The target was Mediator of RNA polymerase II transcription subunit 31, from leotiomyceta.

Target sequence: MATEAADVKMDSPPAIPDDEPKYGGYSRFEIELEFVQSLANPFYLNHLASQKLLSQPAFIAYLAYLQYWSTPPYLKYLTYPGPTLKHLELLQTERFRTEIMSPDLVQALVEGGMKAAVDWHRE

Starting minibinder sequence: MLSKENKKRMRKFVRKALKEAKSEDDPRVIYSLLKYLLSLVIMESPKFRKLAKRFREAARSGAFEKGTESLKEFVREFERALDEYEKE

Predicted structure:
């Protein structure tokens, strides 16, 4: 599922569909939404690195293309925009793509995200 | 989608955080923990996507505004979903 769109031309963001899936499966919008939201999970980022996807030029270009989720009207469809967009931005750097192989970085991201989520209550 | 090792590490982290949520008294902290933990698991199973949908619906309906009990019931529901995910 996660990378099956790699063969599709990625020059522009997809049209936002009506609520009804097309025959033959899900729209490009729905596939890309599902994938971009998976980036909220640091364990999944580690998985992508372990599959050598984060070193593939086409996949790196795809990650840059997915940054359109940071702008309206696409932004409102993200359920977890904070972690999703933060990680998507980090993935734009070669250092992060390399370092996310580290279990220690994965753990730090997971713990940091949890701490950030709970600290707002201390106002 | 995740490797066996990463599934195990993720489950362990989420379960530990849910255990801490059960003893938490501030509903805002419980809510934020649940929202964050759902973001980690949402793409791992249709069960978690359904759970996340129910969480959002409950929040919109005001179910979490009357103390912590509805939130802690959701913590227990999340733990059950993790148990079933582990069997898969």
């Amino acid at each position: 599922m996660a990378t099956e769109a790699a063969d599709v031309k990625m020059d522009s963001p997809p049209a936002i569909p009506d609520d009804e899936p097309k025959y033959g499966g899900y729209s490009r919008f729905e596939i890309e939404l599902e994938f971009v939201q998976s980036l909220a999970n640091p364990f999944y980022l580690n998985h992508l690195a372990s599959q050598k996807l984060l070193s593939q030029p086409a996949f790196i270009a795809y990650l840059a293309y997915l940054q359109y989720w940071s702008t309206p009207p696409y932004l409102k469809y993200l359920t977890y925009p904070g972690p999703t967009l933060k990680h998507l931005e980090l993935l734009q750097t070669e250092r992060f793509r390399t370092e996310i192989m580290s279990p220690d970085l994965v753990q730090a991201l997971v713990e940091g995200g949890m701490k950030a989520a709970v600290d707002w209550h201390r106002e | 989608m995740l490797s066996k090792e990463n599934k195990k590490r993720m489950r362990k982290f989420v379960r530990k955080a849910l255990k801490e949520a059960k003893s938490e008294d501030d509903p805002r902290v419980i809510y934020s923990l649940l929202k964050y933990l759902l973001s980690l698991v949402i793409m791992e199973s249709p069960k978690f996507r359904k759970l996340a949908k129910r969480f959002r619906e409950a929040a919109r309906s005001g179910a979490f505004e009357k103390g912590t009990e509805s939130l802690k019931e959701f913590v227990r529901e999340f733990e059950r979903a993790l148990d079933e995910y582990e069997k898969e």

All structures and effects described here came from computation, and none was measured by experiment.

## Step 1: Positions 6, 43, 54 and 85

The binder's asparagine 6 was changed to serine, methionine 43 to phenylalanine, arginine 54 to lysine and tyrosine 85 to phenylalanine. Asn6 had hydrogen-bonded to the target's Asn46 and Phe43 backbone, Met43 had rested against its Glu34 and Ser38, and the other two had made no steady contact.

As a result of these mutations, predicted affinity held, and the starting design was kept. Ser6 lost the hydrogen bonds, perhaps offset by the new ring at 43 also reaching target Gln37.

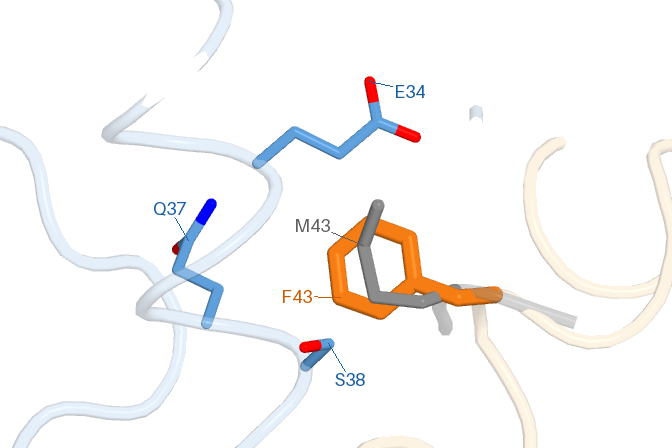
Methionine 43 to phenylalanine beside Glu34, Gln37 and Ser38, with the old side chain gray, the new one orange and target residues blue. Here and below, any dashes link polar atoms that lie close in one sampled model; a bond that most other predictions lack is treated as absent in the text.

## Step 2: Positions 9, 28, 36 and 40

Arginine 9 became aspartate, arginine 28 tyrosine, tyrosine 36 leucine and leucine 40 phenylalanine. On the target, Arg9 had touched Phe43 and Pro103, Arg28 had met Trp120 and His121, and Leu40 had hydrogen-bonded through its backbone to Asn41. Tyr36 had bonded to the Val110 backbone while covering Gly113, Met114 and Ala117.

With these applied, binding was presumably maintained, and none was adopted. The binder shifted and Leu36 lacked the tyrosine's hydrogen bond, but Phe40 spread over target Asn41, Pro42, Phe43 and Val110, possibly compensating.

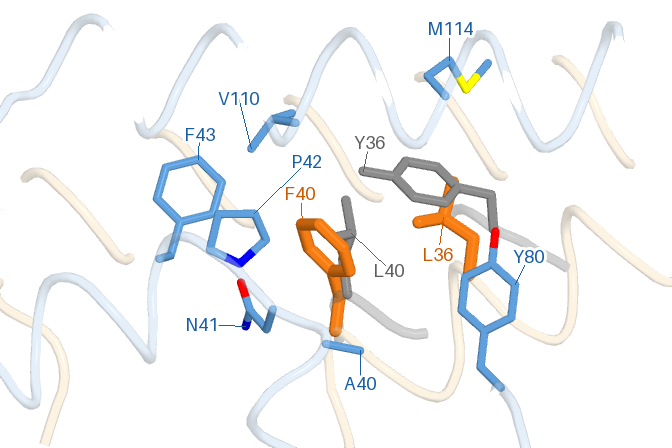
Leucine 40 to phenylalanine and tyrosine 36 to leucine, with target Pro42, Phe43, Val110 and Met114.

## Step 3: Positions 32, 35 and 36

Serine 32 went to tyrosine, lysine 35 to tryptophan and tyrosine 36 to lysine. Ser32 had hydrogen-bonded to the target's Trp120 and Ala117 backbone, Lys35 had leaned on its Tyr80, and Tyr36 had lain along its Val110 to Ala117 stretch.

The probable effect on binding was a severe impairment, and the set was dropped. No reliable complex emerged. Bulky rings may have crowded the interface, or Lys36 may have placed a charge against a nonpolar surface.

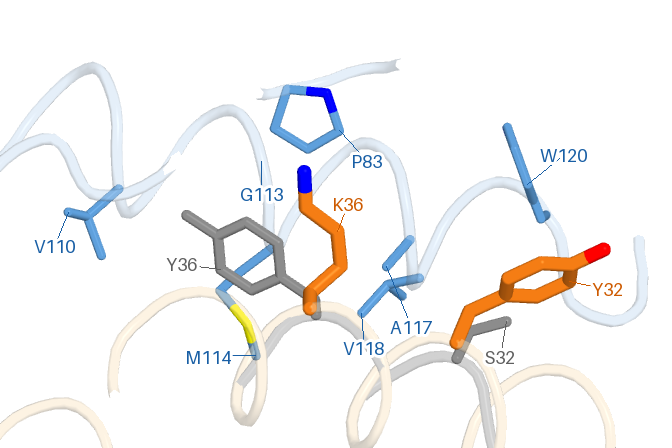
Tyrosine 36 to lysine and serine 32 to tyrosine, near target Val110, Met114, Ala117 and Trp120.

## Step 4: Positions 9, 40 and 42

This step changed arginine 9 to tyrosine, leucine 40 to isoleucine and isoleucine 42 to valine. The old residues had contacted the target at Phe43 and Pro103, at Asn41, and at Tyr80, respectively.

Computed affinity stayed about level, so the starting design remained. In a shifted complex, Tyr9 lay against target Phe43, Gln107 and Val110 and hydrogen-bonded to Glu111. Ile40 added target Phe43, but the shorter Val42 lost Tyr80. Gains and losses seemingly cancelled.

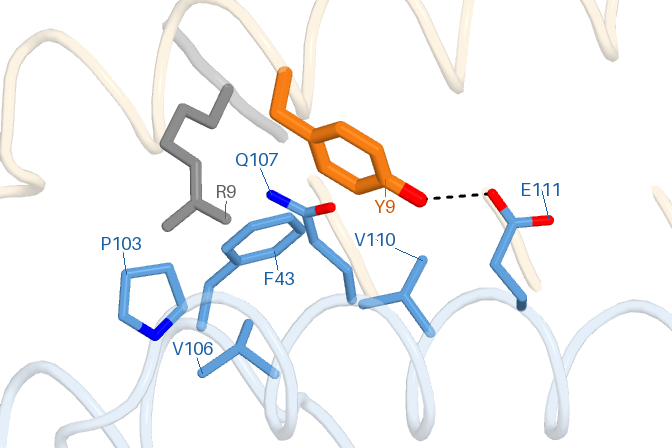
Arginine 9 to tyrosine, with target Phe43, Gln107, Val110 and Glu111.

## Step 5: Positions 2, 26 and 56

Leucine 2 was mutated to alanine, aspartate 26 to lysine and arginine 56 to lysine. Leu2, in the binder's opening loop, had nestled against target Phe43 and Tyr44. Asp26 had grazed the target's His121, and Arg56 had touched its Thr79.

With these in place, predicted binding was reduced, and they were discarded. Ala2 and Lys56 made no lasting contact. Lys26 hydrogen-bonded to the target's Arg122 backbone, but an exposed polar bond probably could not repay the lost packing.

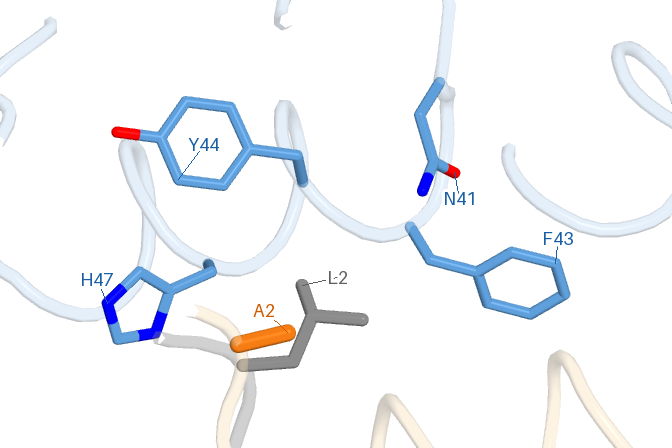
Leucine 2 to alanine, beside target Phe43, Tyr44 and His47.

## Step 6: Positions 9, 13 and 39

Arginine 9 became glutamine, phenylalanine 13 valine and serine 39 threonine. Arg9 had touched the target's Phe43 and Pro103, Phe13 had covered its Val110, Glu111 and Met114, and Ser39 had met its Tyr80.

The modelled outcome was a probable wash, and nothing was carried forward. On the target, Gln9 kept only Phe43, Val13 only Met114, and Thr39 still met Tyr80. New polar links, including a salt bridge from binder Glu24 to target Arg122, may have made up the difference.

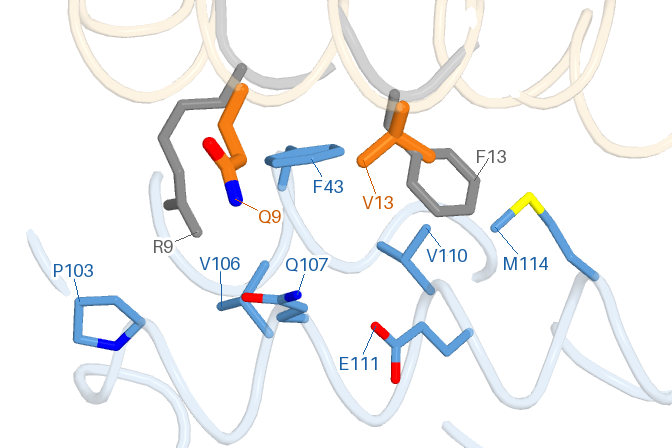
Phenylalanine 13 to valine and arginine 9 to glutamine, with target Phe43, Pro103, Val110 and Met114.

## Step 7: Positions 13, 32 and 43

Phenylalanine 13 went to isoleucine, serine 32 to alanine and methionine 43 to glutamate. On the target, Phe13 had contacted Val110, Glu111 and Met114, Ser32 had bonded to Ala117 and Trp120, and Met43 had touched Glu34 and Ser38.

Expected affinity held, leaving the starting design in place. Ile13 met target Gln107 and Val110, while Ala32 fitted against Ala117 and His121, suggesting that the serine hydroxyl was dispensable. Glu43 sat near the like-charged target Glu34 without an evident net penalty.

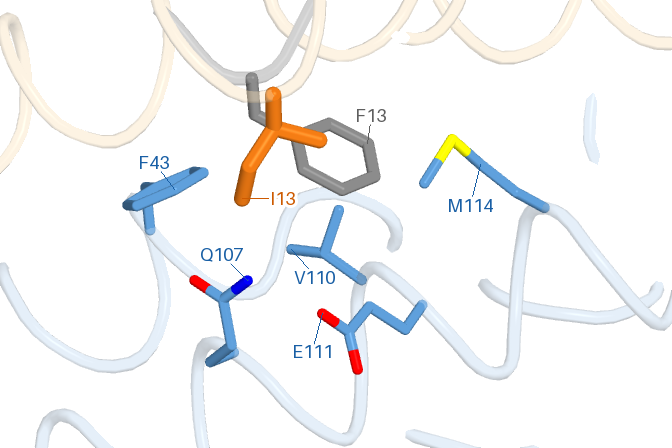
Phenylalanine 13 to isoleucine, among target Gln107, Val110, Glu111 and Met114.

## Step 8: Positions 9, 10 and 13

In the binder's first helix, arginine 9 was changed to glutamine, methionine 10 to alanine and phenylalanine 13 to leucine. Arg9 and Met10 had both pressed on target Phe43, and Phe13 on target Val110, Glu111 and Met114.

With these applied, binding was presumably weakened, and the set was rejected. All three still touched target Phe43 or newly reached it, but Leu13 left Met114. Since Gln9 had been tolerated in step 6, the small Ala10 or the repositioned Leu13 seemed likelier causes.

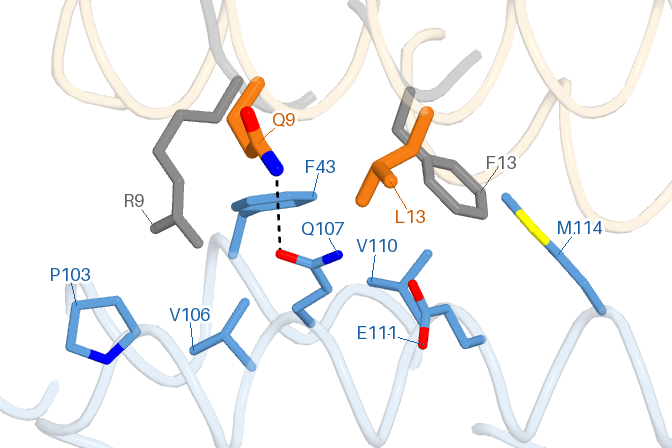
Phenylalanine 13 to leucine and arginine 9 to glutamine, with target Phe43, Gln107, Val110 and Met114.

## Step 9: Positions 6, 43 and 49

Asparagine 6 became aspartate, methionine 43 glutamate and arginine 49 serine. Asn6 had bonded to the target's Phe43 and Asn46, Met43 had touched its Glu34 and Ser38, and Arg49 had brushed Glu34.

The predicted effect was a large impairment, so these were dropped. Asp6 lost the hydrogen bonds, and Glu43 again faced target Glu34. Similar changes had been tolerated separately in steps 1 and 7, so accumulated negative charge may have mattered, especially without Arg49 to soften the repulsion.

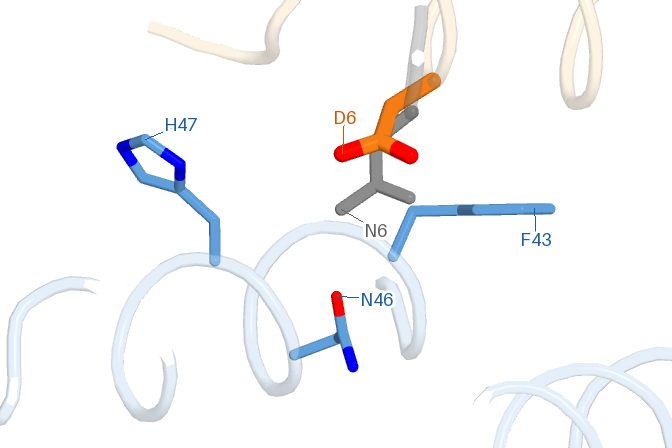
Asparagine 6 to aspartate, beside target Phe43, Asn46 and His47.

## Step 10: Positions 9, 10, 38 and 40

The mutations were arginine 9 to leucine, methionine 10 to valine, leucine 38 to methionine and leucine 40 to histidine. Arg9 and Met10 had flanked the target's Phe43, Leu38 had touched its Tyr80, and Leu40 had bonded to its Asn41.

As a result, predicted affinity fell sharply, and none was kept. The binder could not be placed with confidence. Shortening Met10 again was one suspect, as was a polar histidine where nonpolar residues had been tolerated.

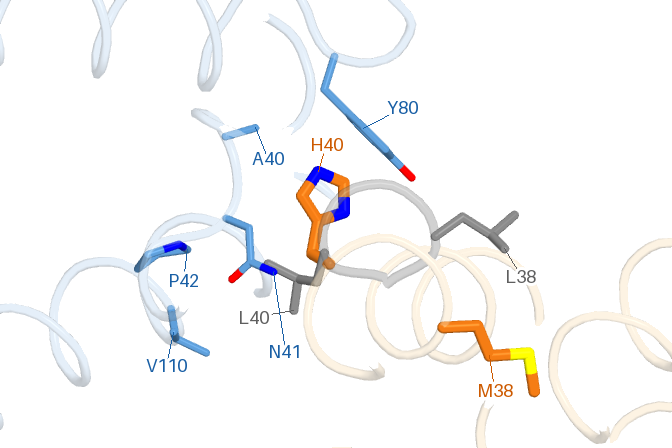
Leucine 40 to histidine and leucine 38 to methionine, near target Asn41, Pro42, Tyr80 and Val110.

## Step 11: Positions 35, 40 and 44

Lysine 35 went to arginine, leucine 40 to lysine and glutamate 44 to alanine. Lys35 had rested on the target's Tyr80, Leu40 had bonded to its Asn41, and Glu44 had only skimmed Asn41.

With these applied, binding was presumably much reduced, and they were set aside. Arg35 kept target Tyr80, Ala44 made no steady contact, and Lys40 added target Pro42 and a hydrogen bond to the Ala40 backbone. These contacts did not explain the drop, though partly burying a charge at 40 could have been costly.

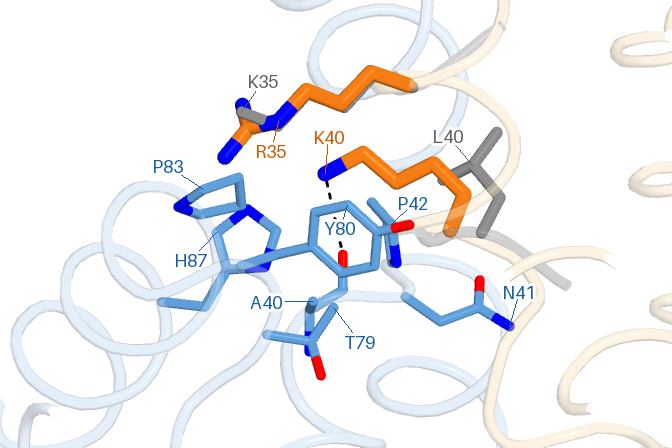
Leucine 40 to lysine and lysine 35 to arginine, with target Ala40, Asn41, Pro42 and Tyr80.

## Step 12: Positions 2, 33, 36 and 44

Leucine 2 became tryptophan, leucine 33 phenylalanine, tyrosine 36 phenylalanine and glutamate 44 aspartate. On the target, Leu2 had touched Phe43 and Tyr44, Leu33 had met Met114 and Val118, Tyr36 had bonded to Val110, and Glu44 had grazed Asn41.

The result was a probable impairment of binding, and the starting design stayed. The new rings kept the old packing partners, but Phe36 could not form the hydrogen bond. Because Leu36 had been tolerated without it in step 2, added bulk at 2 or 33 may also have contributed.

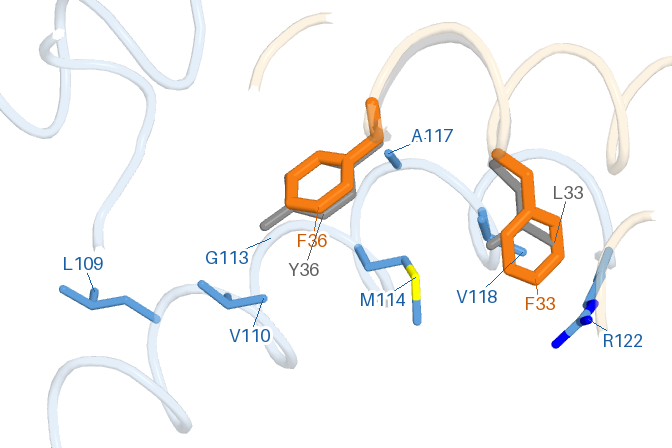
Tyrosine 36 to phenylalanine and leucine 33 to phenylalanine, against target Val110, Met114, Ala117 and Val118.

## Step 13: Positions 28, 39 and 43

Along the binder's second helix, arginine 28 was changed to lysine, serine 39 to methionine and methionine 43 to glutamine. Arg28 had contacted the target's Trp120 and His121, Ser39 its Tyr80, and Met43 its Glu34 and Ser38.

As a result, predicted affinity increased, and this became the best design so far. Met39 reached target Ala40 and Asn41 as well as Tyr80, plausibly filling space that serine had left empty. Lys28 retained target His121 and Gln43 retained Ser38, and either might have helped too.

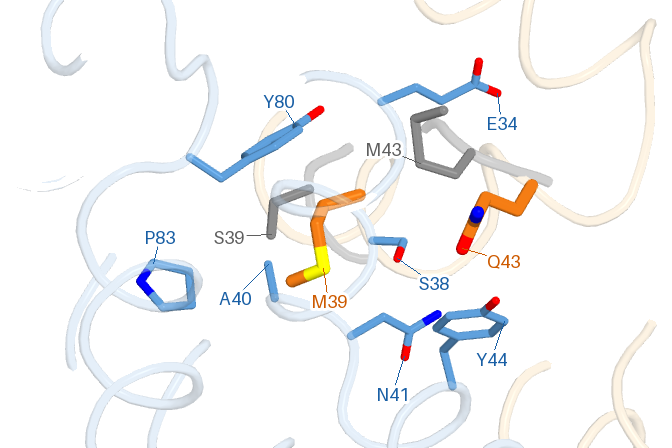
Serine 39 to methionine and methionine 43 to glutamine, with target Ser38, Ala40, Asn41 and Tyr80.

## Step 14: Positions 28, 39 and 43

Lysine 28 went to glutamate, methionine 39 to serine and glutamine 43 to methionine. Lys28 had touched the target's His121, Met39 had spanned its Ala40, Asn41 and Tyr80, and Gln43 had met its Ser38.

With these applied, binding was presumably far weaker, so the step 13 design stayed. Ser39 reached only target Tyr80, and Met43's regained contact with Glu34 did not rescue the design. Glu28 still touched His121, but the size of the fall hinted that its negative charge added to the loss.

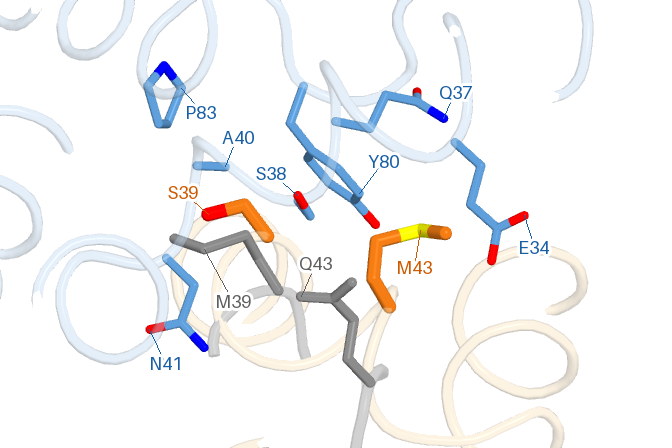
Methionine 39 to serine and glutamine 43 to methionine, with target Glu34, Ser38, Asn41 and Tyr80.

## Step 15: Positions 17, 32, 33 and 39

Alanine 17 became serine, serine 32 alanine, leucine 33 isoleucine and methionine 39 leucine. On the target, Ala17 had touched Met114, Ser32 had bonded to His121, Leu33 had only brushed Met114 and Val118, and Met39 had spanned Ala40, Asn41 and Tyr80.

The outcome was a probable improvement in binding, giving a new best design so far. Leu39 kept the methionine's partners, and Ala32 fitted against target Val118 and His121. Ser17 loosened from target Met114, but Ile33 and the unchanged Leu37 closed in on it. Snugger nonpolar packing was the likely reason, though no single mutation could be credited.

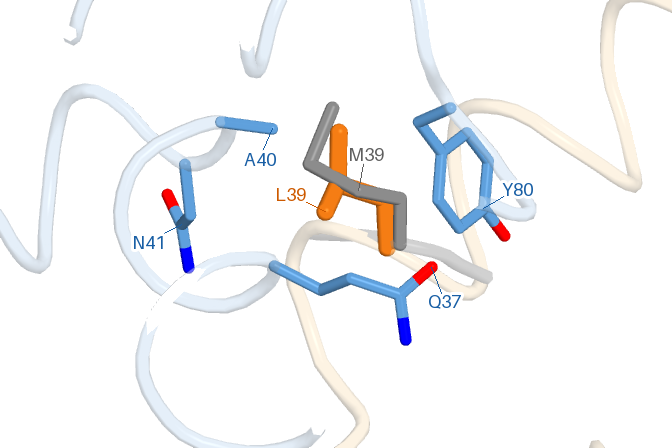
Methionine 39 to leucine, among target Gln37, Ala40, Asn41 and Tyr80.

## Step 16: Positions 13, 33 and 43

Phenylalanine 13 was mutated to valine, isoleucine 33 to leucine and glutamine 43 to phenylalanine. Phe13 had covered the target's Val110, Glu111 and Met114, Ile33 had met its Met114, and Gln43 had come to rest on its Tyr44.

Computed affinity decreased, and the step 15 design was retained. Leu33 added target Val118 and the ring at 43 moved to Ser38, but Val13 hardly reached the target, and binder Leu37 lost Met114. Although valine had been tolerated in step 6, this arrangement may have relied more on Phe13.

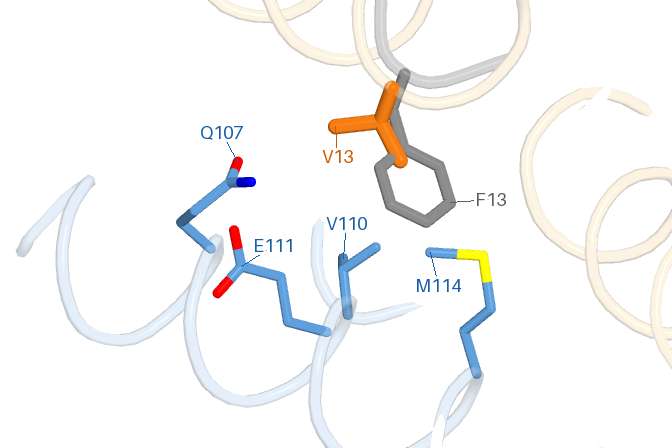
Phenylalanine 13 to valine, facing target Gln107, Val110, Glu111 and Met114.

## Step 17: Positions 1, 28 and 38

Methionine 1 became tyrosine, lysine 28 arginine and leucine 38 glutamine. Met1 had bonded through its backbone to the target's His47, Lys28 had rested on its His121, and Leu38 had grazed its Tyr80.

With these applied, predicted binding was greatly reduced, and they were discarded. Arg28 eased away from target His121, while Tyr1 and Gln38 behaved like their predecessors. Such small contact changes did not account for the decline.

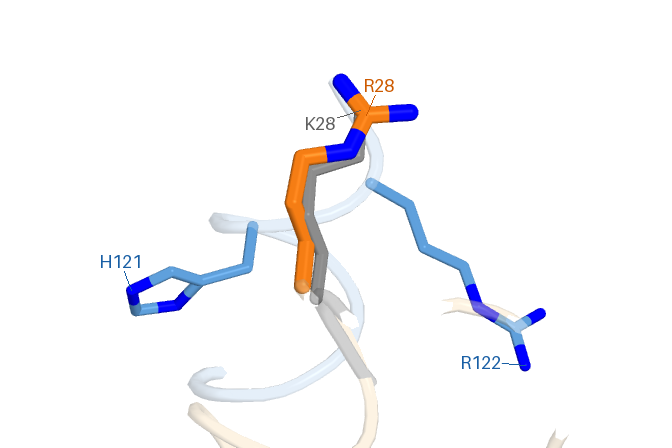
Lysine 28 to arginine, beside target His121 and Arg122.

## What the predictions favored

The step 15 design was the best overall, predicted to bind far better than the start through a confidently modelled interface. It carried Ser17, Lys28, Ala32, Ile33, Leu39 and Gln43.

Final sequence: MLSKENKKRMRKFVRKSLKEAKSEDDPKVIYAILKYLLLLVIQESPKFRKLAKRFREAARSGAFEKGTESLKEFVREFERALDEYEKE

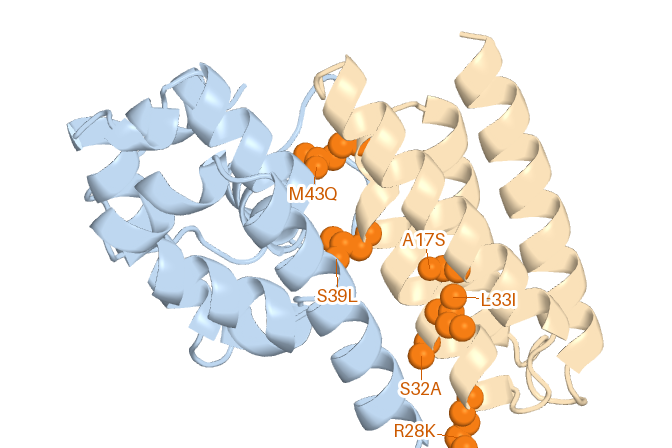
The final complex, with the target pale blue, the binder pale orange and side chains that differ from the start as orange spheres.

The predictions favored nonpolar cover over two target patches. Around the target's Phe43, the binder used Leu2, Met10 and Leu40, supported by Asn6 and the more tolerant position 9. Along the target's Val110 to His121 helix, it used aromatic Phe13 and Tyr36, aliphatic Val29, Ile33 and Leu37, and a small residue at 32.

Between the patches, both improved designs placed methionine or leucine at binder position 39, against target Ala40, Asn41 and Tyr80. Both also had lysine at 28 and neutral glutamine at 43.

Disfavored designs included those with histidine or lysine at binder position 40, lysine at 36, large rings at 32 and 35, shortened side chains at 2 or 10, or accumulated negative charge near target Glu34. Because mutations came in groups, these preferences remained inferences, but close nonpolar fit appeared to matter more than extra hydrogen bonds.